# A helical minibinder at the surface of an anti-sigma factor antagonist

The starting design was a 72-residue minibinder that laid its second and third helices against a largely helical face of an anti-sigma factor antagonist from Thermomonosporaceae.

Target sequence: MTPQHHPAQPAGTGLTRERLSDHTVIAVSGALDSASTPFLRERLHVALRDPGMYVIIDLSGVTSCDASGLAMLVGARRRMEANGTPLTLARPRPRTARLLRSTGLLHAFSGRPRVGPARATGPDPRSAAA

Starting binder: PTPAELARRTRAYLRALRREGPGSERMAREFIRLLEDFDELVDAIDRSGHPSAERVRAIRETIRLFNEIFAE

All structures and binding changes here were computed by a structure prediction model, and none was measured.

Helix 2 supplied most of the interface. Its Phe31, Ile32, Leu35 and Phe38 covered a patch formed by target Ala71, Val74, Thr103 and Leu105, while its Glu36, Asp39, Asp43 and Asp46 faced target Arg41 and Arg78. From helix 3, binder Phe66 rested on target Ala67, and binder Phe70 sat among target Asp66, Ala67, Leu70, Leu99 and Thr103. Each variant was made from the best design up to that point, its parent, and compared with it.

## Helix 3 and the acidic stretch of helix 2

For the Phe70 to Leu variant, the predicted affinity improved greatly. The leucine gave up target Thr103 but kept the ring's other partners. Elsewhere, binder Glu36 gained a backbone hydrogen bond with target Arg78, and binder Asp43 a salt bridge with target Arg79. A smaller aliphatic side chain may have let the whole binder settle more comfortably. This variant became the parent.

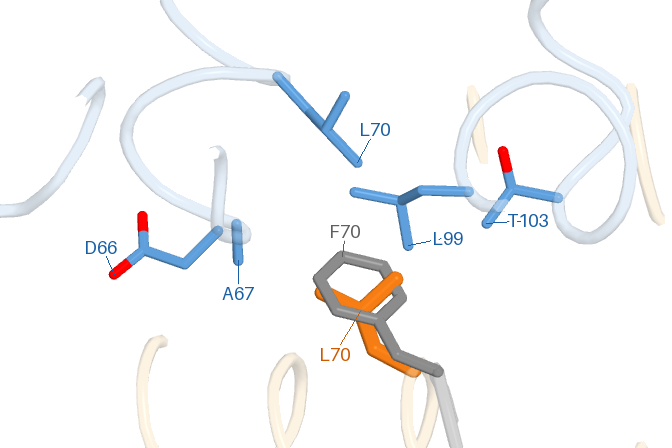
Binder Phe70 (old, gray) to Leu (new, orange), with target Asp66, Ala67, Leu70, Leu99 and Thr103 in blue. Throughout, dashed lines are the polar contacts of just the one model drawn; the text goes by what most predictions agree on, which may be fewer bonds.

In silico, Ile45 to Val with Asp46 to Asn made little difference to affinity. Binder position 45 had no lasting contact with either side chain, and position 46 only grazed target Arg41, charged or not. The bridge from binder Asp43 to target Arg79 disappeared, apparently at little cost. The parent was kept.

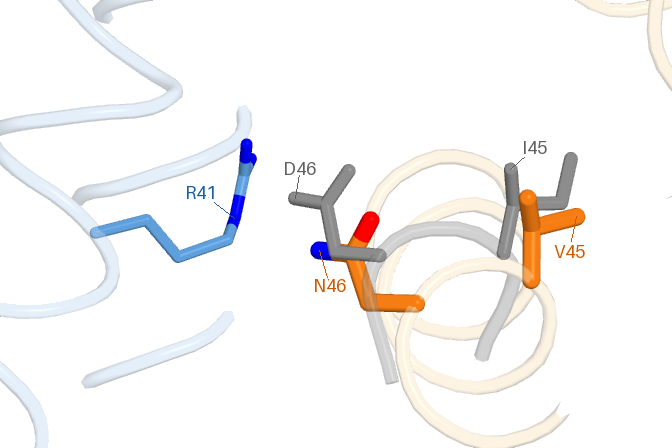
Binder Ile45 to Val and Asp46 to Asn, with target Arg41.

Phe66 to Trp with Leu70 to Lys was predicted to weaken binding severely. The tryptophan stayed on target Ala67, but the lysine retained only target Leu99. Binder Phe31 picked up target Leu70 and Leu105, while binder Asp43 lost its bridge. A charge in a mostly nonpolar site is a plausible cause, though the larger ring at 66 could share the blame. Neither substitution was retained.

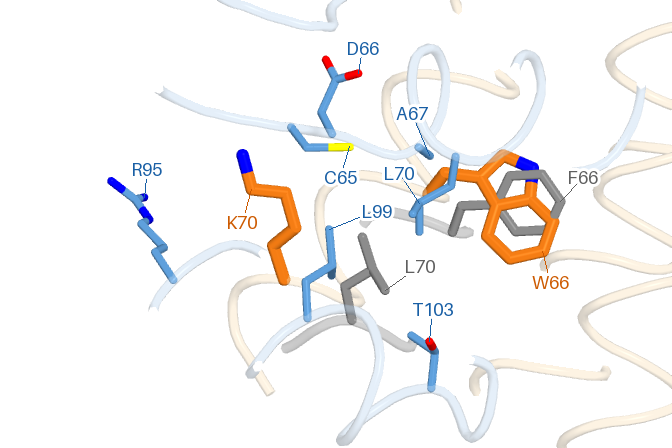
Binder Phe66 to Trp and Leu70 to Lys, with target residues including Asp66, Ala67, Leu70 and Leu99.

The model indicated that Asp39 to Glu weakened the interface, and it was dropped. The binder's aspartate had paired with both target Arg41 and Arg79 while lying against Ala71 and Gly75. Glutamate kept all but Arg79, and the bridges from binder Glu40 to target Arg78 and binder Asp43 to target Arg79 also went. The extra methylene probably put the charge out of register with this network.

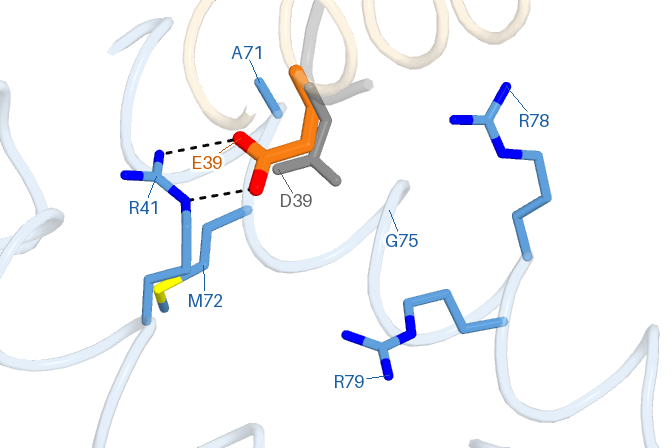
Binder Asp39 to Glu, with target Arg41, Ala71, Gly75, Arg78 and Arg79.

Leu70 to Tyr was computed to be strongly unfavorable for binding. Tyrosine kept the leucine's partners and reached target Thr103, much as the original phenylalanine had, while binder Asp43 again lost target Arg79. Touching more of the target did not help, which suggests that an aromatic ring fitted this site poorly. Leucine stayed.

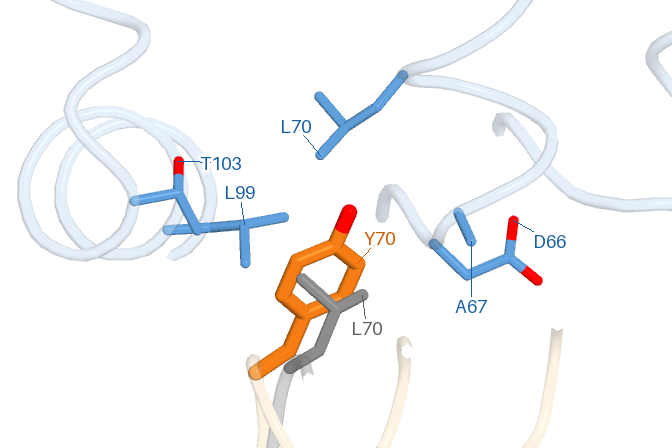
Binder Leu70 to Tyr, with target Asp66, Ala67, Leu70, Leu99 and Thr103.

## The nonpolar faces of helices 2 and 3

For the Ile32 to Trp variant, the predicted affinity declined. The binder's isoleucine had rested on target Leu105, and the indole spread further, onto target Val74, Arg77 and Ala108. Its bulk may have been awkward there, but the contacts alone do not explain the loss. Ile32 was kept.

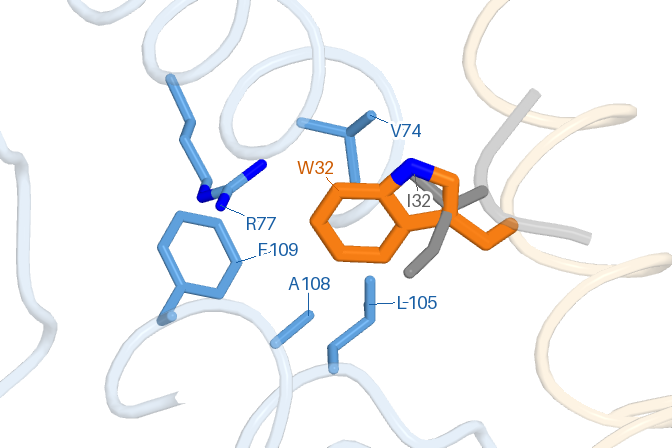
Binder Ile32 to Trp, with target Val74, Arg77, Leu105, Ala108 and Phe109.

In silico, Phe66 to Leu raised affinity for the target. The leucine only brushed target Ala67, where the ring had packed, but its neighbors became involved. Binder Ile63 met target Ala67 and Ser68, and binder Asn67 formed a hydrogen bond to the backbone of target Ala67. Removing the ring seems to have let helix 3 lie closer, outweighing the loss of the bridge from binder Asp43 to target Arg79. The new parent carried both Leu66 and Leu70.

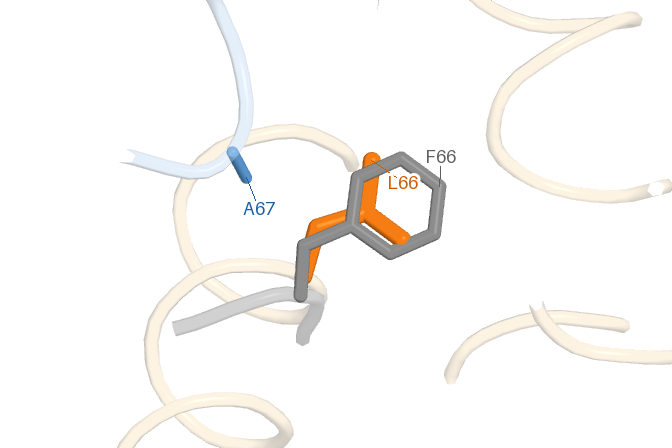
Binder Phe66 to Leu, with target Ala67.

Leu35 to Arg was predicted to weaken binding drastically and was discarded. The binder's leucine had sat against target Leu70, Ala71 and Val74, in the middle of the nonpolar patch. The variant could not be placed reliably, so its contacts are unknown, but burying a long, charged side chain there would probably be costly.

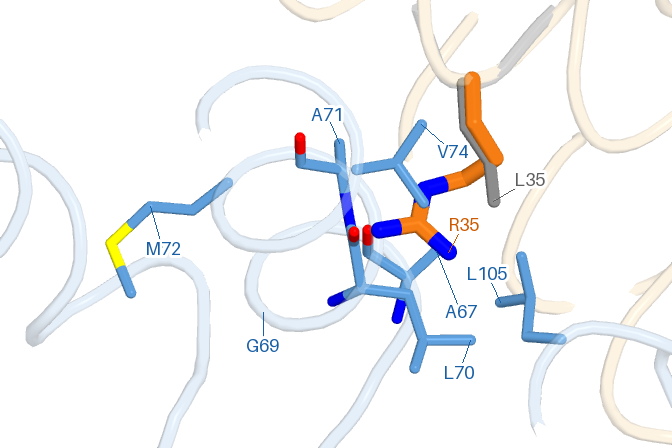
Binder Leu35 to Arg, superposed on the parent's pose, with target Leu70, Ala71, Val74 and Leu105.

According to the model, Leu70 to Val left the interface about as strong as before. Valine held on to target Ala67 and Leu99 while letting go of target Asp66 and Leu70. A compact aliphatic group thus appeared sufficient, even with a shorter reach. With no clear gain, the parent kept its leucine.

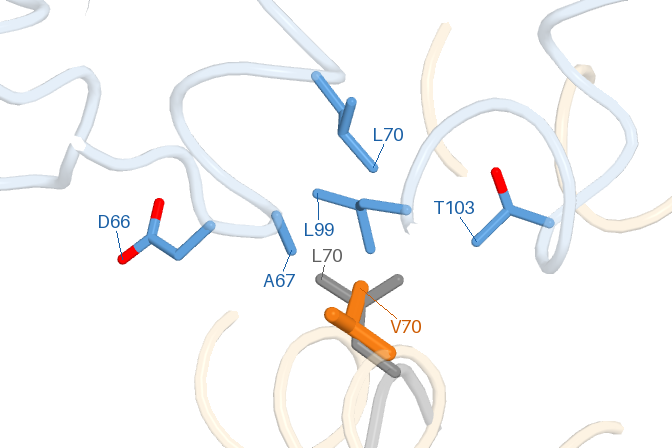
Binder Leu70 to Val, with target Asp66, Ala67, Leu70, Leu99 and Thr103.

## Along the target helix from Ala67 to Arg79

Asp43 to Gln with Leu66 to Phe was unfavorable for predicted binding. Binder position 43 traded a hydrogen bond to target His45 for packing against target Arg41. The restored phenylalanine lay on target Ala67, and binder Ile63 and Asn67 lost their contacts. That reversed the earlier change along helix 3 and could account for the decline, leaving the glutamine's own effect uncertain. The pair was not carried forward.

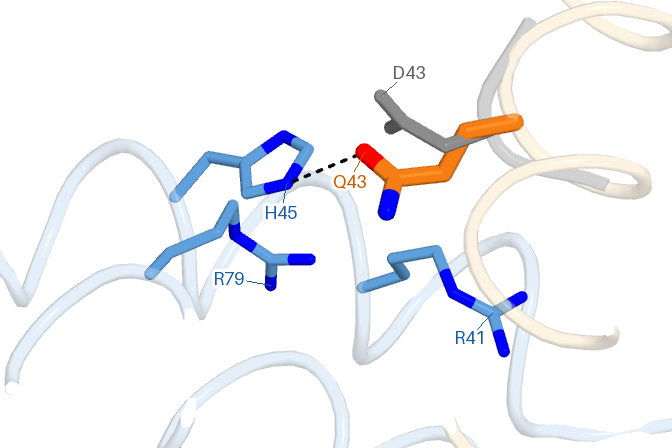
Binder Asp43 to Gln, with target Arg41, His45 and Arg79.

For the Asp39 to Ser variant, the computed affinity held roughly steady. Serine gave up the salt bridges to target Arg41 and Arg79 and instead formed a hydrogen bond to the backbone of target Ala71. Charge was apparently dispensable here if a short polar side chain could find another partner. Asp39 remained in the parent.

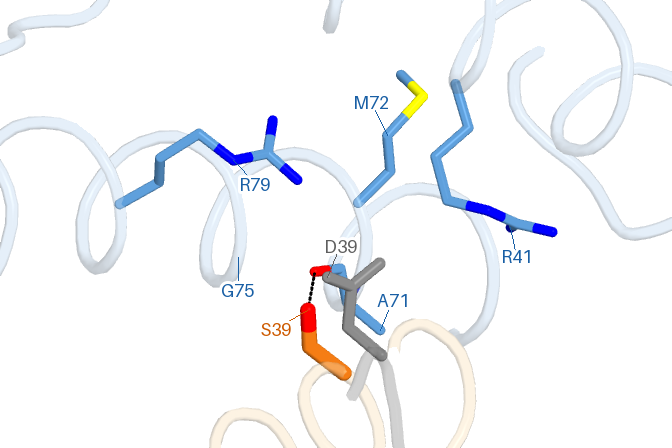
Binder Asp39 to Ser, with target Arg41, Ala71, Gly75 and Arg79.

In silico, Phe38 to Met did not appreciably alter affinity. The ring had leaned on target Ala71, whereas methionine skimmed target Ala67, Ser68 and Ala71, and binder Ile63 lost its packing. The position seemed to tolerate a flexible nonpolar replacement, but the parent was unchanged.

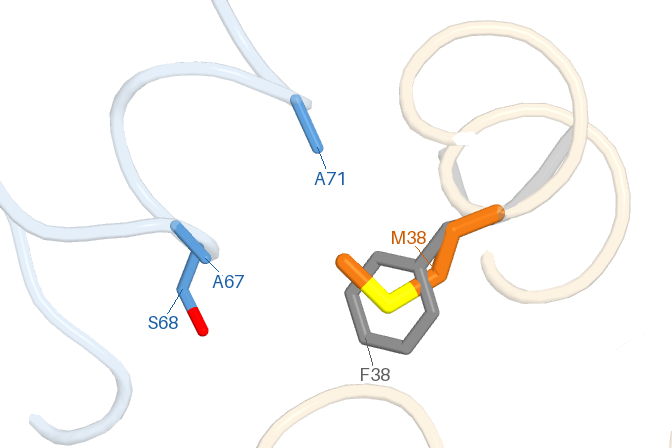
Binder Phe38 to Met, with target Ala67, Ser68 and Ala71.

Leu70 to Tyr, now on the parent carrying Leu66, greatly weakened predicted binding. This time the tyrosine packed only against target Leu99, and binder Ile63 came away from target Ala67 and Ser68. Tyrosine had now fared badly with both broad and sparse contacts, which points to the side chain's size or shape more than to any one partner. It was again rejected.

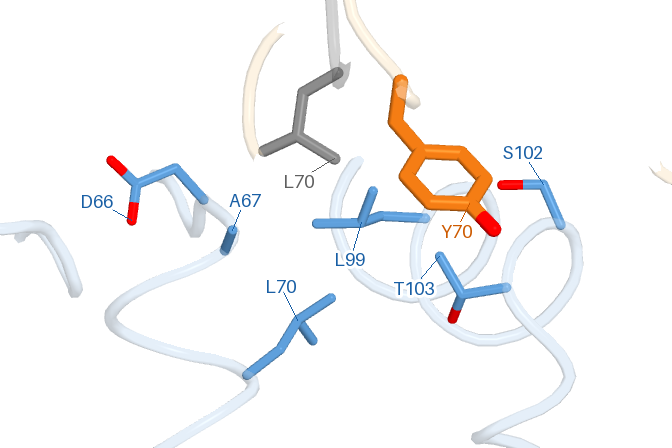
Binder Leu70 to Tyr in the Leu66 background, with target Asp66, Ala67, Leu70, Leu99, Ser102 and Thr103.

The model had Asp39 to Val with Arg47 to Leu weakening the interface sharply. Valine lay against target Ala71, Val74 and Gly75 but could not replace the salt bridges. Binder Glu36 lost target Val74, and binder Ile63 lost its packing too. Binder position 47 made no stable contact before or after, so suspicion falls on the valine, which lacks serine's ability to form a side-chain hydrogen bond, although it was not tested alone. Both were dropped.

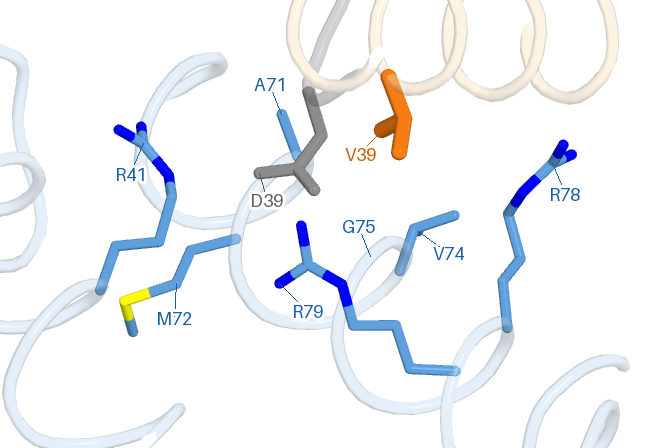
Binder Asp39 to Val, with target Arg41, Ala71, Val74, Gly75 and Arg79.

Asp39 to Val with Leu66 to Ile was predicted to be highly unfavorable for binding. In the parent, binder Asp39 bridged target Arg41 and Arg79, and binder Leu66 just reached target Ala67. The variant gave no dependable arrangement for comparison. A second large loss involving Val39 added to the case against it, though the β-branched isoleucine may also have disturbed helix 3. The parent stood.

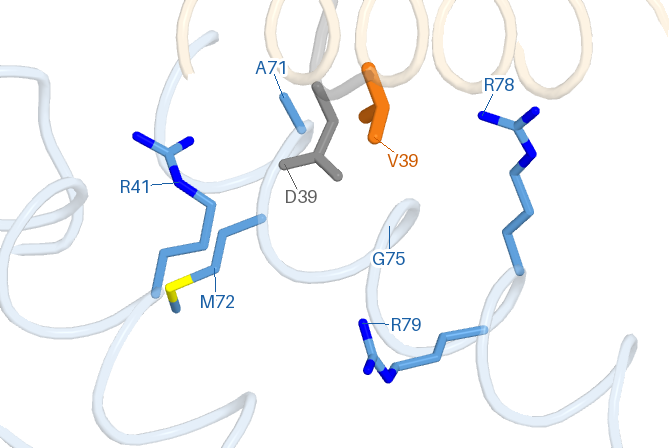
Binder Asp39 to Val from the variant also carrying Ile66, with target Arg41, Ala71, Gly75 and Arg79.

## Around target Thr103, Gly104 and Leu105

For the variant combining Pro22 to Arg and Ala28 to Leu, the predicted affinity improved. In the binder's loop, proline had made no lasting contact, whereas arginine lightly touched target Ser102 and Thr103. On helix 2, alanine had only grazed target Thr103, and leucine now packed against target Gly104. Glycine leaves its backbone accessible, so a longer nonpolar side chain may have covered it well, but the two effects cannot be separated. Binder Leu35 lost target Leu70, and binder Ile63 lost its packing. Both substitutions passed into the new parent.

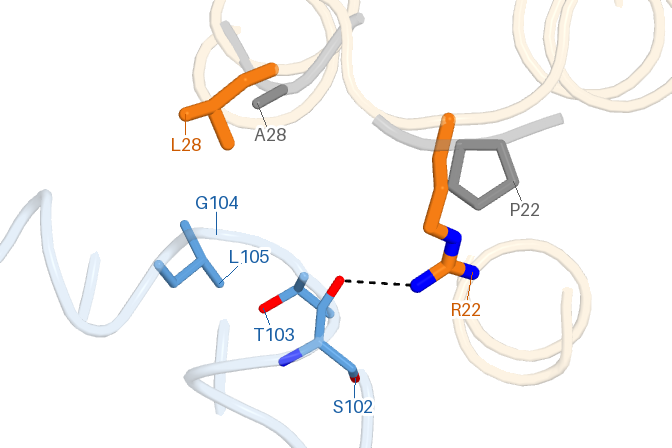
Binder Pro22 to Arg and Ala28 to Leu, with target Ser102, Thr103, Gly104 and Leu105.

In silico, Phe31 to Gln lowered affinity steeply. The binder's ring had covered target Thr103 and Leu105, and without it the model could not settle on a binding position. A polar amide was presumably a poor substitute for that broad nonpolar surface. Phe31 was retained.

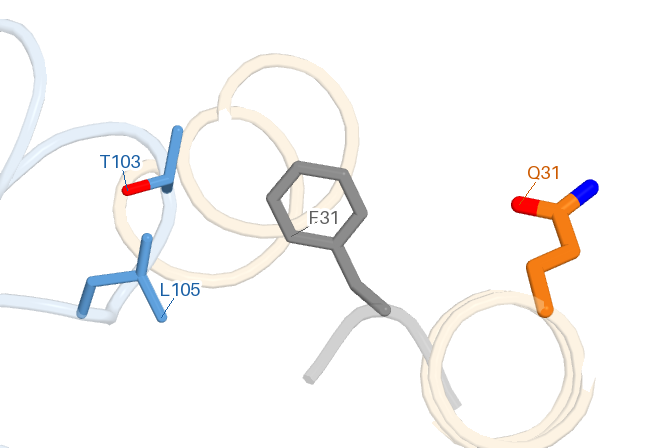
Binder Phe31 to Gln, superposed on the parent's pose, with target Thr103 and Leu105.

Ile32 to Leu with Asn67 to Lys weakened modelled binding. The leucine added target Val74 and Ala108 to the existing Leu105 contact, and binder Arg22, Leu28 and Leu66 gained packing on target Thr103, Leu105 and Ala67, respectively. The lysine, however, found no steady partner in place of the asparagine's bond to the target Ala67 backbone, and binder Asp43 lost its hydrogen bond to target His45. The polar losses may have outweighed the extra packing, though neither substitution was isolated. Neither was kept.

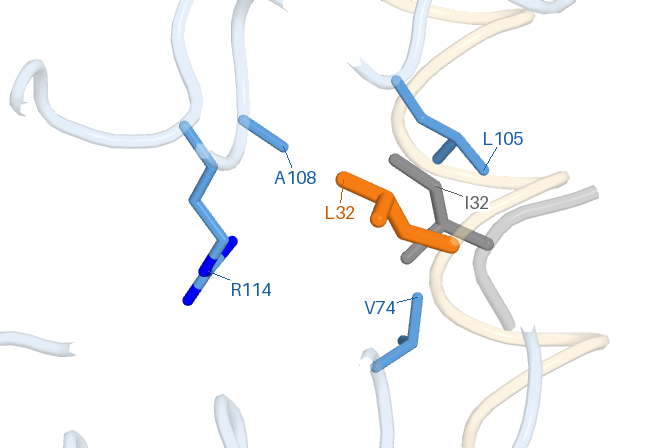
Binder Ile32 to Leu, with target Val74, Leu105, Ala108 and Arg114.

## The far end of helix 2

By the model's account, Arg47 to Ser left the interface essentially intact. The binder's arginine had only glanced off target His45, and serine made no persistent contact, while binder Leu66 settled against target Ala67. This fits a peripheral position that contributed little, and the parent was retained.

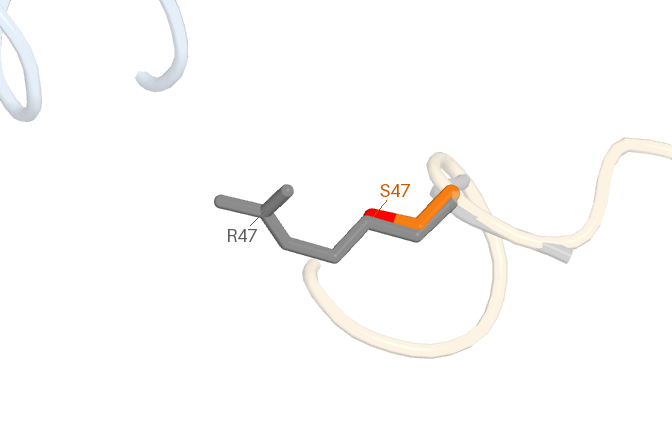
Binder Arg47 to Ser, with the parent superposed on the variant's pose and no target residue near enough to draw.

## The whole interface

The best design overall carried Pro22 to Arg, Ala28 to Leu, Phe66 to Leu and Phe70 to Leu. Its predicted binding was far better than that of the starting design, and its interface was modelled with confidence.

Final binder: PTPAELARRTRAYLRALRREGRGSERMLREFIRLLEDFDELVDAIDRSGHPSAERVRAIRETIRLLNEILAE

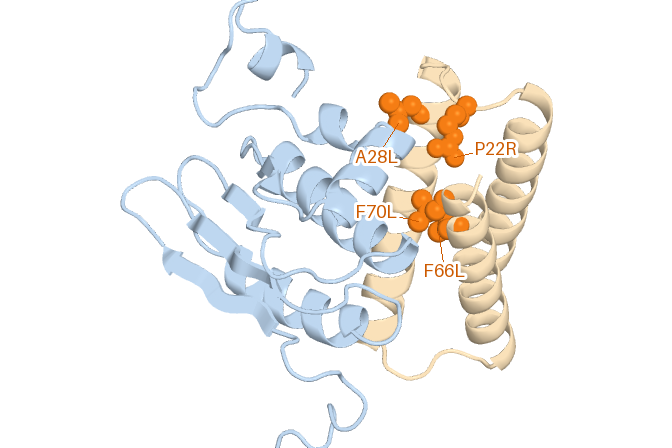
The final complex, with the target in pale blue, the binder in pale orange and the side chains that differ from the start as orange spheres.

Against this target, the predictions favored a nonpolar face on helix 2, with binder Phe31 on target Thr103 and Leu105, and binder Leu35 on target Ala71, Val74 and Leu105. Around that core, binder position 32 did better with isoleucine than tryptophan, and position 38 accepted phenylalanine or methionine. Binder Leu28 and Arg22, taken together, usefully extended the interface toward target Gly104.

Beside this face, the binder's Asp37, Asp39, Glu40 and Asp46 paired with target Arg41, Arg78 and Arg79, and binder Asp43 bonded to target His45. Binder position 39 was best kept short and polar, as aspartate or serine, whereas the substitutions tried at 45, 46 and 47 mattered little. On helix 3, the predictions favored modest aliphatic side chains: leucine or valine at 70, and leucine at 66, with binder Asn67 reaching the backbone of target Ala67.

They argued against aromatic rings at binder positions 66 and 70, a polar or charged residue in place of Phe31 or Leu35, and a longer acid at 39. Valine at 39 and lysine at 67 or 70 also looked worth avoiding, although those appeared only alongside other substitutions.